Student: What is the target, and where is its site?

Tutor: It is a DUF2267 domain-containing protein from Planctomycetota, possibly just one domain of it. The site is a largely helical surface with adjoining loops.

Student: Here is the target: MTTVHHIDALDTTVQTTHQWLTDICHRMGWTDQHQAYHALRAVLHVLRDRLPVNEAAALGAQLPLLIRGIYYEGWHPAGKPLKFRTKGELLAHLAPEFRNDPSVDLEKVSQAVFDVVATHVSAGEVDSVIRCMPPAIRDLWA

And the starting nanobody: QVQLQESGGGLVQAGGSLRLSCAASGSISSDSVPGWYRQAPGKQREFVAISYRGATHYAGSVKGRFTISRDNAKNTVYLQMNSLEPEDTAVYYCNVIQGPRSYWGQGTQVTVSA

This is the structural model for those sequences.
Amino acid sequence: MTTVHHIDALDTTVQTTHQWLTDICHRMGWTDQHQAYHALRAVLHVLRDRLPVNEAAALGAQLPLLIRGIYYEGWHPAGKPLKFRTKGELLAHLAPEFRNDPSVDLEKVSQAVFDVVATHVSAGEVDSVIRCMPPAIRDLWA
Amino acid sequence: QVQLQESGGGLVQAGGSLRLSCAASGSISSDSVPGWYRQAPGKQREFVAISYRGATHYAGSVKGRFTISRDNAKNTVYLQMNSLEPEDTAVYYCNVIQGPRSYWGQGTQVTVSA
């Protein structure tokens, strides 16, 4: 019998990613992990793009390995942060990712993803992220 | 540059209907996200509805009563408001997200009397 070599960090990051997706599904009442994956990616990208670049990098440093890869995918820091100041504007940046699923409550999915992030990064980092947001957007971190 | 102008607001009795219009003076790309927002006195501006390429999303408080639509030929976005309640009283704003840019109208007052 040949022992298969594996890298614990790779197995762990895949397992952690599935745990986050399962948590999102539970919070949303979803059974489809594909929905949770698209939600995670979409919400993380809008959050990343709204944060000052140094704060986006600080948050990224606390994300699990694979989720950090998802978070940085396609990032174009020039012209960031985006300058929207209202909750609805944040949700409007999400809408393209959910155009084929109009039943999704954009506010609820944003809150679900933010709650999962808040569970897994330090309280100090969560506080820093919230302080970067206009008051009208902070309600999503309730 | 996109300039937005709302119209169709006014005073209406509870249970009534209004249709708001938002005329855009500049070209709105198919990749834009038009929407409606509202602000009651002393409250934060609240999301009401957004539309992207035919897909629509609504705030829970208006779902089933309000309908967003657009007429690309007229470069106009609409909000059909049915079964209006006094709690719907607010200034209603049109907004369009286009890439990194956010464009706002000046607002139109909607007042729903008991």
């Amino acid at each position: 019998m040949t022992t298969v070599h594996h890298i614990d960090a790779l197995d762990t990051t895949v397992q952690t990613t599935h745990q986050w997706l399962t948590d999102i599904c539970h919070r949303m009442g979803w059974t489809d992990q594909h929905q949770a994956y698209h939600a995670l990616r979409a919400v993380l990208h809008v959050l990343r793009d709204r944060l000052p670049v140094n704060e986006a990098a600080a948050l990224g440093a606390q994300l699990p390995l694979l989720i950090r890869g998802i978070y940085y995918e396609g990032w174009h820091p020039a012209g960031k942060p985006l300058k929207f100041r209202t909750k609805g504007e944040l949700l409007a940046h999400l809408a393209p990712e959910f155009r084929n699923d109009p039943s999704v409550d954009l506010e609820k999915v944003s809150q679900a993803v933010f709650d999962v992030v808040a569970t897994h990064v330090s309280a100090g980092e969560v506080d820093s992220v919230i302080r970067c947001m206009p008051p009208a957007i902070r309600d999503l971190w309730a | 540059q996109v300039q937005l102008q709302e119209s169709g607001g006014g005073l209406v009795q509870a249970g009534g209907s209004l249709r708001l219009s938002c005329a855009a003076s500049g070209s709105i790309s198919s990749d834009s996200v038009p929407g409606w927002y509202r602000q009651a006195p002393g409250k934060q501006r609240e999301f009401v509805a957004i539309s992207y390429r035919g897909a629509t999303h609504y705030a829970g408080s208006v779902k089933g009563r309000f309908t967003i639509s657009r007429d690309n030929a007229k470069n106009t976005v609409y909000l059909q408001m049915n079964s209006l309640e006094p709690e719907d009283t607010a200034v209603y704003y049109c907004n369009v997200i286009q890439g990194p840019r956010s464009y706002w109208g000046q607002g139109t007052q909607v007042t729903v009397s008991a």

Tutor: Numbering runs sequentially along each chain, with no antibody scheme. The structures and binding effects here all come from a model, and none is measured.

Student: What does Y52L do?

Tutor: Binder Y52, in CDR2, lies against target A95, P96 and R99. The swap is a predicted loss. The nanobody can no longer be placed reliably, perhaps because leucine lacks the flat ring that covers this patch.

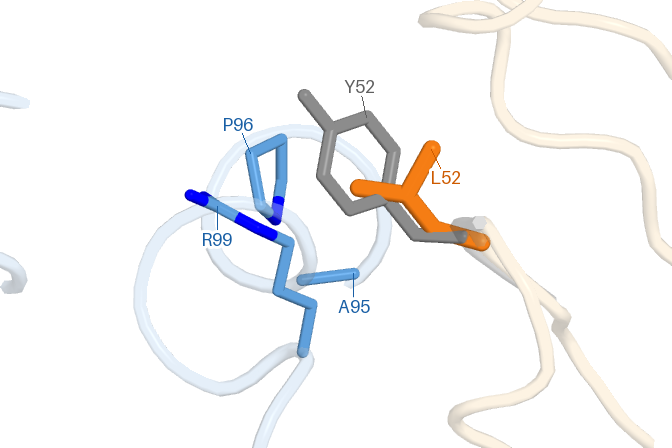
Y52L beside target A95, P96 and R99, with the old side chain gray, the new one orange and target residues blue. Dashes in these pictures mark polar contacts in a single prediction; the description keeps to bonds found in a majority of the models.

Student: And I50Y+G99D?

Tutor: I50, in CDR2, contacts target L91 and A92, while the binder's G99, in CDR3, grazes target H93. The candidate ranks worse. Its placement is uncertain; tyrosine may crowd the helix, but either swap could be responsible.

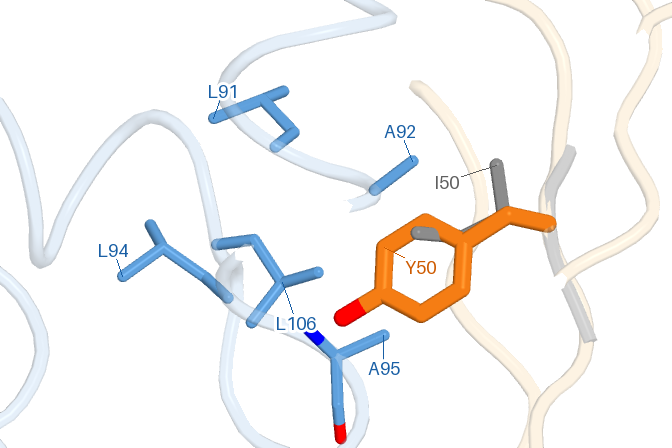
I50Y laid onto the earlier design's pose, near target L91, A92 and A95.

Student: What about I97V?

Tutor: I97, in CDR3, touches target E89, A92 and H93. Valine brings a large predicted gain, making this the best design so far. It keeps A92 and H93 but leaves E89, while binder A55 picks up target P102. Trimming a carbon may let the nanobody settle better against the helix.

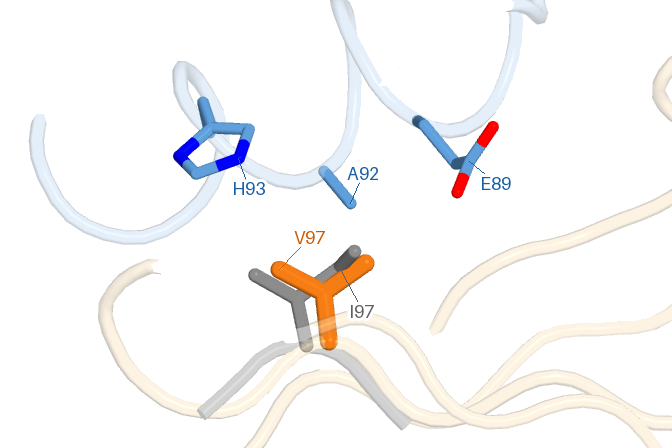
I97V with target E89, A92 and H93.

Student: Building on that, I50V+V97I?

Tutor: I50 rests on target L91 and A92, and V97 on A92 and H93. The pair is predicted to bind far more weakly, with no dependable pose. Undoing the valine at 97 probably hurts, and shortening I50 may loosen the hydrophobic contact as well.

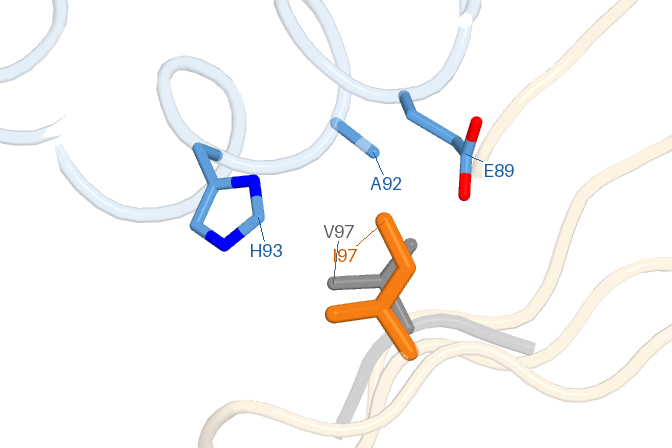
V97I with target E89, A92 and H93.

Student: How does Y52N+T56P fare?

Tutor: Y52 covers target A95, P96 and R99; T56, also in CDR2, just brushes target P102. This ranks far worse, and the binding mode is unresolved. Asparagine removes the ring and proline may distort the loop, but their effects cannot be separated.

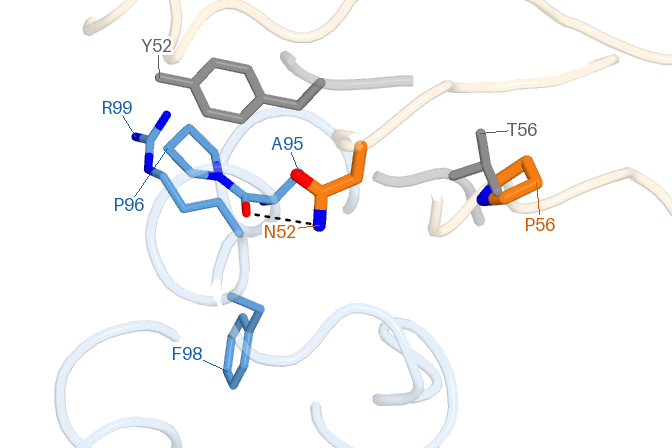
Y52N+T56P near target A95, P96, F98 and R99.

Student: What happens with H57R?

Tutor: H57, in CDR2, touches target P102 and L106 and hydrogen-bonds to the V104 backbone. Predicted affinity is about the same, so H57 stays. Arginine keeps those contacts and adds backbone hydrogen bonds to target F98, D101 and P102. That may be offset by binder F47 losing target L91 and binder A55 losing P102.

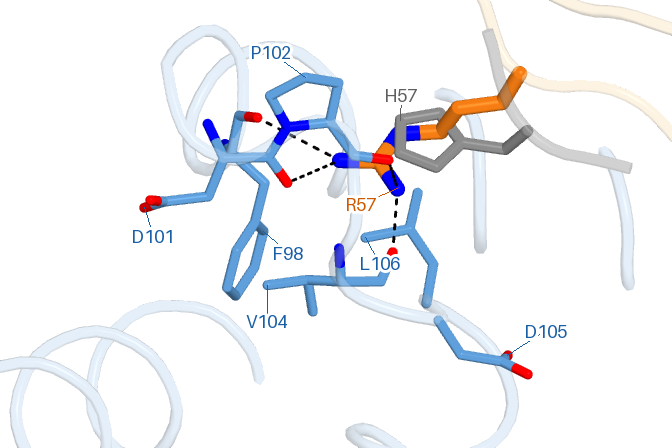
H57R with target F98, D101, P102, V104 and L106.

Student: And H57M?

Tutor: Replacing that histidine, with its hold on target P102, V104 and L106, is expected to reduce affinity. Methionine meets target L91, L106 and E107 instead. It seems to turn away from P102 and the V104 backbone, though that alone may not explain the loss.

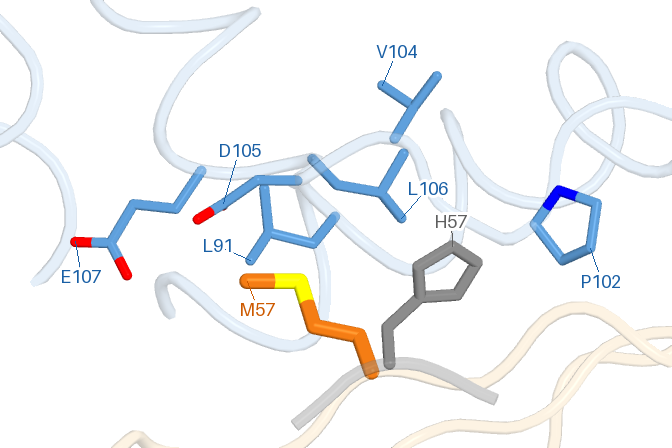
H57M with target L91, P102, V104, L106 and E107.

Student: What does S30D do?

Tutor: S30, in CDR1, has no lasting contact with the target. The ranking hardly moves, and serine stays. Aspartate finds no partner either, which probably explains this, although binder A55 slips off target P102.

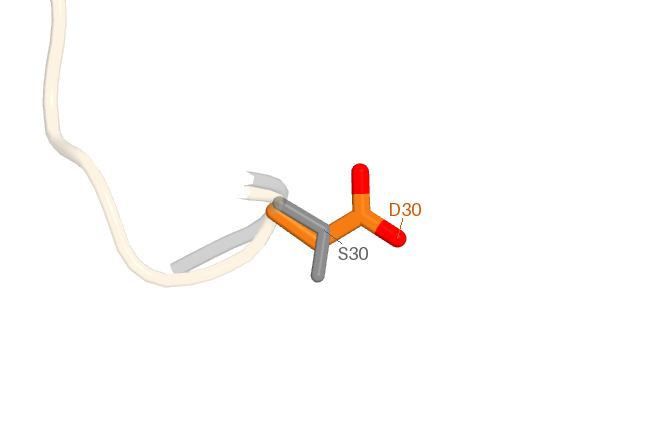
S30D, with no target residue near enough to draw.

Student: What about Y52W?

Tutor: This replaces the tyrosine over target A95, P96 and R99, and the predicted loss is large. No trustworthy pose emerges. Being aromatic is apparently not enough, and the double ring may be too bulky.

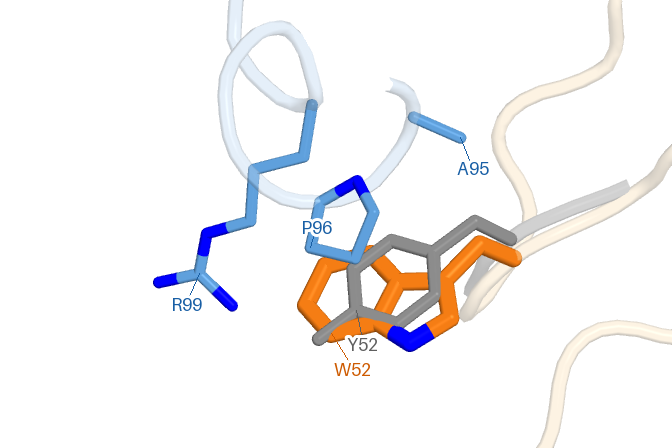
Y52W with target A95, P96 and R99.

Student: And N95R?

Tutor: The binder's N95, at the base of CDR3, only skims target E89. Arginine is predicted to bind far more weakly. The docking becomes uncertain, so a long side chain may not fit here, even with an opposite charge nearby.

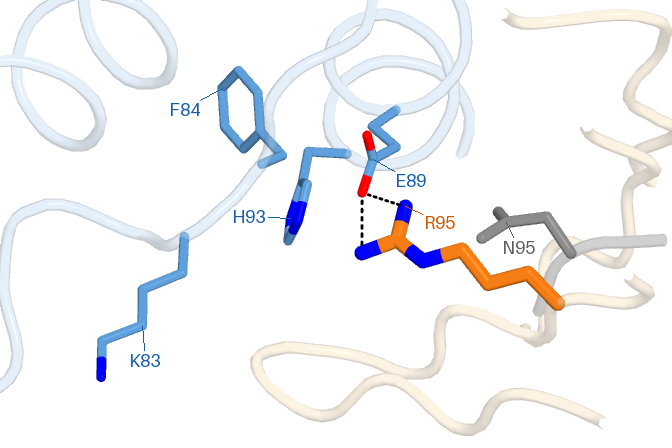
N95R with target K83, F84, E89 and H93.

Student: How about V33F?

Tutor: V33, in CDR1, sits against target A92 and P96. The candidate ranks far worse. It has no reliable placement, plausibly because a phenyl ring cannot fit where valine lies so close to the helix.

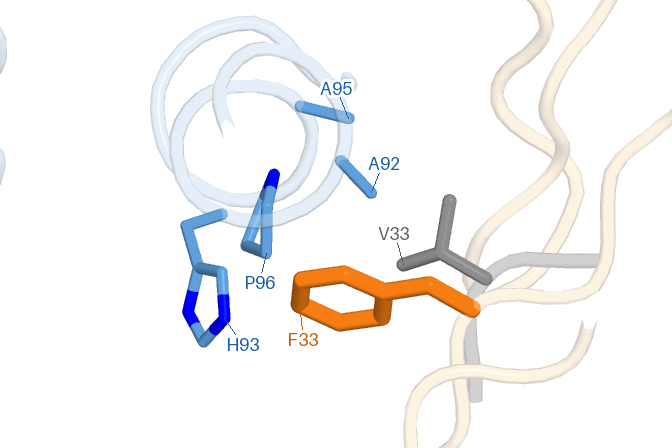
V33F with target A92, H93, A95 and P96.

Student: What comes of T56I+N95K?

Tutor: Binder T56 and N95 lightly touch target P102 and E89, respectively. Together the swaps are expected to reduce affinity. I56 makes no steady contact, while K95 forms a salt bridge with E89. Framework Y37 now leans on E89 but loses its hydrogen bonds to the target's G88 and E89 backbone, and binder F47 leaves target L91. The salt bridge may not repay that disturbance, though neither swap is isolated.

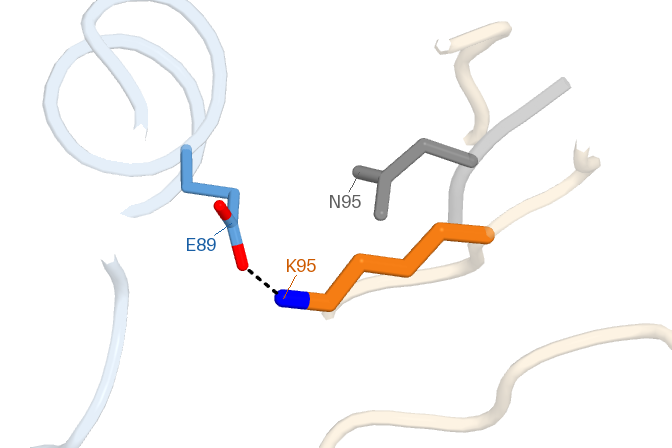
N95K with target E89.

Student: And A55T+G99S?

Tutor: A55, in CDR2, contacts target P102, and binder G99 grazes target H93. The result is a predicted loss. The new residues make much the same contacts, so these do not explain it.

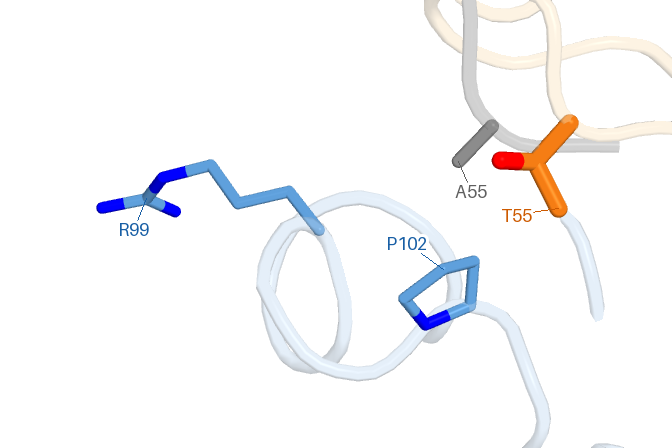
A55T with target R99 and P102.

Student: What does H57I do?

Tutor: It replaces the histidine that meets target P102, V104 and L106, and it ranks about level, so H57 stays. Isoleucine keeps only L106, and binder Y37, F47 and A55 lose contacts. Target R99 gains a salt bridge with binder D31 and a hydrogen bond with Y52, which may compensate. Since isoleucine also gives up the V104 bond, its absence cannot by itself explain methionine's result.

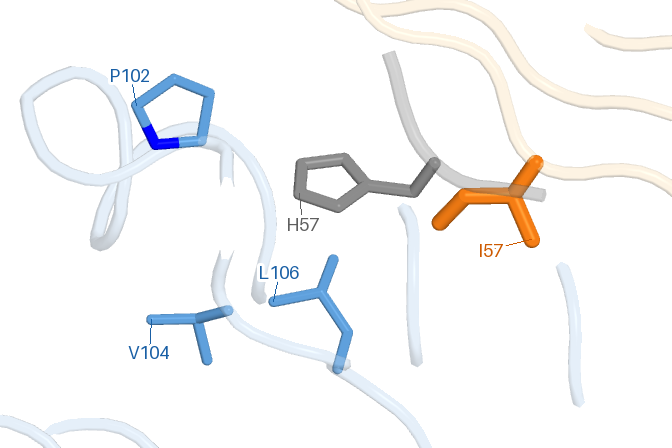
H57I with target P102, V104 and L106.

Student: And Y52M?

Tutor: Again the tyrosine against target A95, P96 and R99 is replaced. Methionine is expected to reduce affinity sharply, and the pose is left in doubt. A flexible hydrophobic chain seems a poor substitute for the ring.

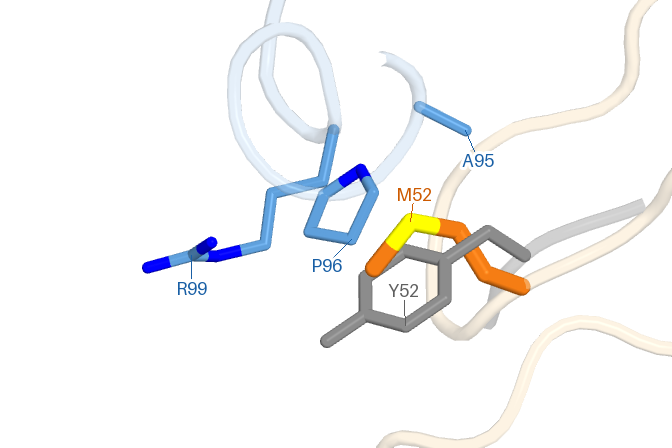
Y52M with target A95, P96 and R99.

Student: What about V97Q?

Tutor: V97 rests on target A92 and H93. Predicted binding is essentially unchanged, and valine stays. Glutamine touches the same residues. Among other shifts, binder Y52 gains a hydrogen bond to target R99, binder S102 loses one to target E89, and binder R45 nears the like-charged target R85. Since glutamine is tolerated, isoleucine's drawback may be its branched shape more than its size.

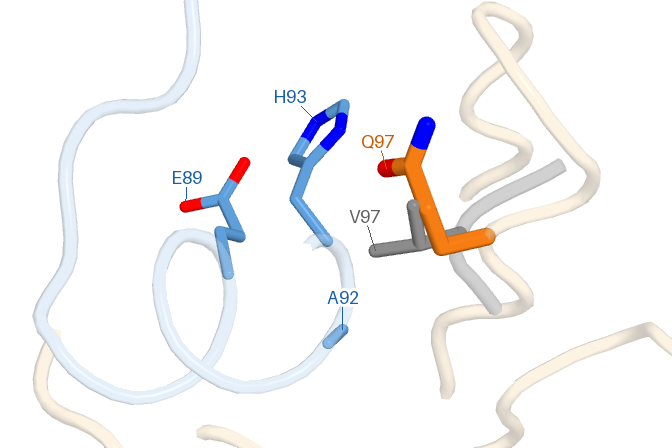
V97Q with target E89, A92 and H93.

Student: How does V33T do?

Tutor: V33 nestles against target A92 and P96. Threonine is predicted to bind more weakly. It touches A92 and hydrogen-bonds to its backbone but loses P96, while binder A55 loses target P102. Hydrophobic contact seems worth more here than a hydrogen bond.

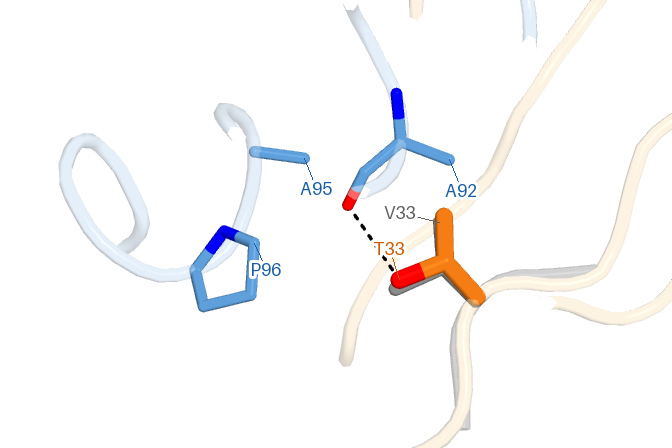
V33T with target A92, A95 and P96.

Student: And Y52F+H57W?

Tutor: Y52 lies over target A95, P96 and R99, and H57 meets P102, V104 and L106. The pair is expected to enhance affinity greatly, and becomes the best design so far. F52 keeps P96 and R99. W57 spreads across target A95, F98, P102 and L106 and hydrogen-bonds to the P102 and V104 backbone, though binder A55 loses P102. Tryptophan plausibly fills this hydrophobic patch while phenylalanine preserves the ring at 52, but neither can take the credit alone.

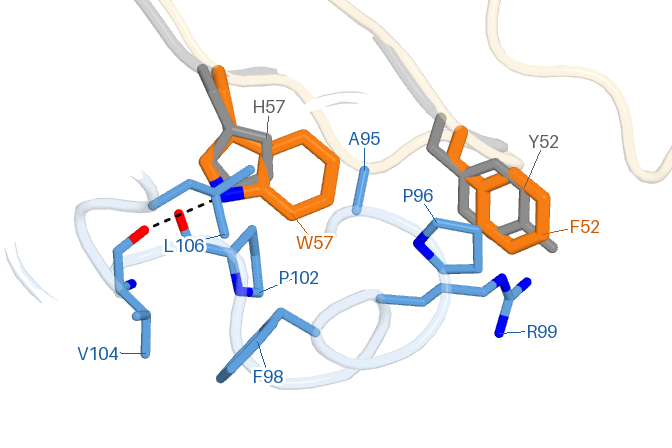
Y52F+H57W with target A95, P96, F98, R99, P102, V104 and L106.

Student: Which design is best overall?

Tutor: The one carrying Y52F+H57W+I97V, which ranks far better than the start and has a confidently predicted interface: QVQLQESGGGLVQAGGSLRLSCAASGSISSDSVPGWYRQAPGKQREFVAISFRGATWYAGSVKGRFTISRDNAKNTVYLQMNSLEPEDTAVYYCNVVQGPRSYWGQGTQVTVSA

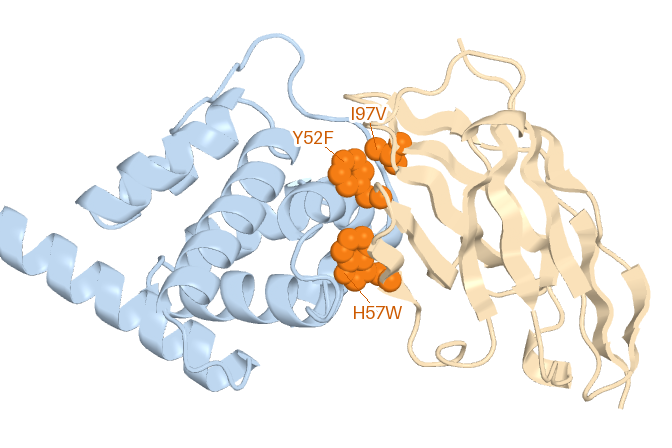
The final complex, with the target pale blue, the binder pale orange and the changed side chains as orange spheres.

Student: So what does this target want from a binder?

Tutor: The predictions favor close hydrophobic cover of its helical surface from L91 to P96. On the binder, that means valine at 33, isoleucine at 50, and valine at 97, where glutamine also serves. They favor a single aromatic ring at binder 52, against target P96 and R99. The best combination pairs phenylalanine there with tryptophan at 57, reaching target F98, L106 and the loop backbone. Binder Y37, F47, S102 and W104 complete the interface around target G88, E89 and L91.

The predictions argue against bulk or polarity at binder 33, leucine, methionine or tryptophan at 52, methionine at 57, isoleucine at 97, and long positive side chains at 95. An added hydrogen bond or salt bridge does not by itself bring a predicted gain.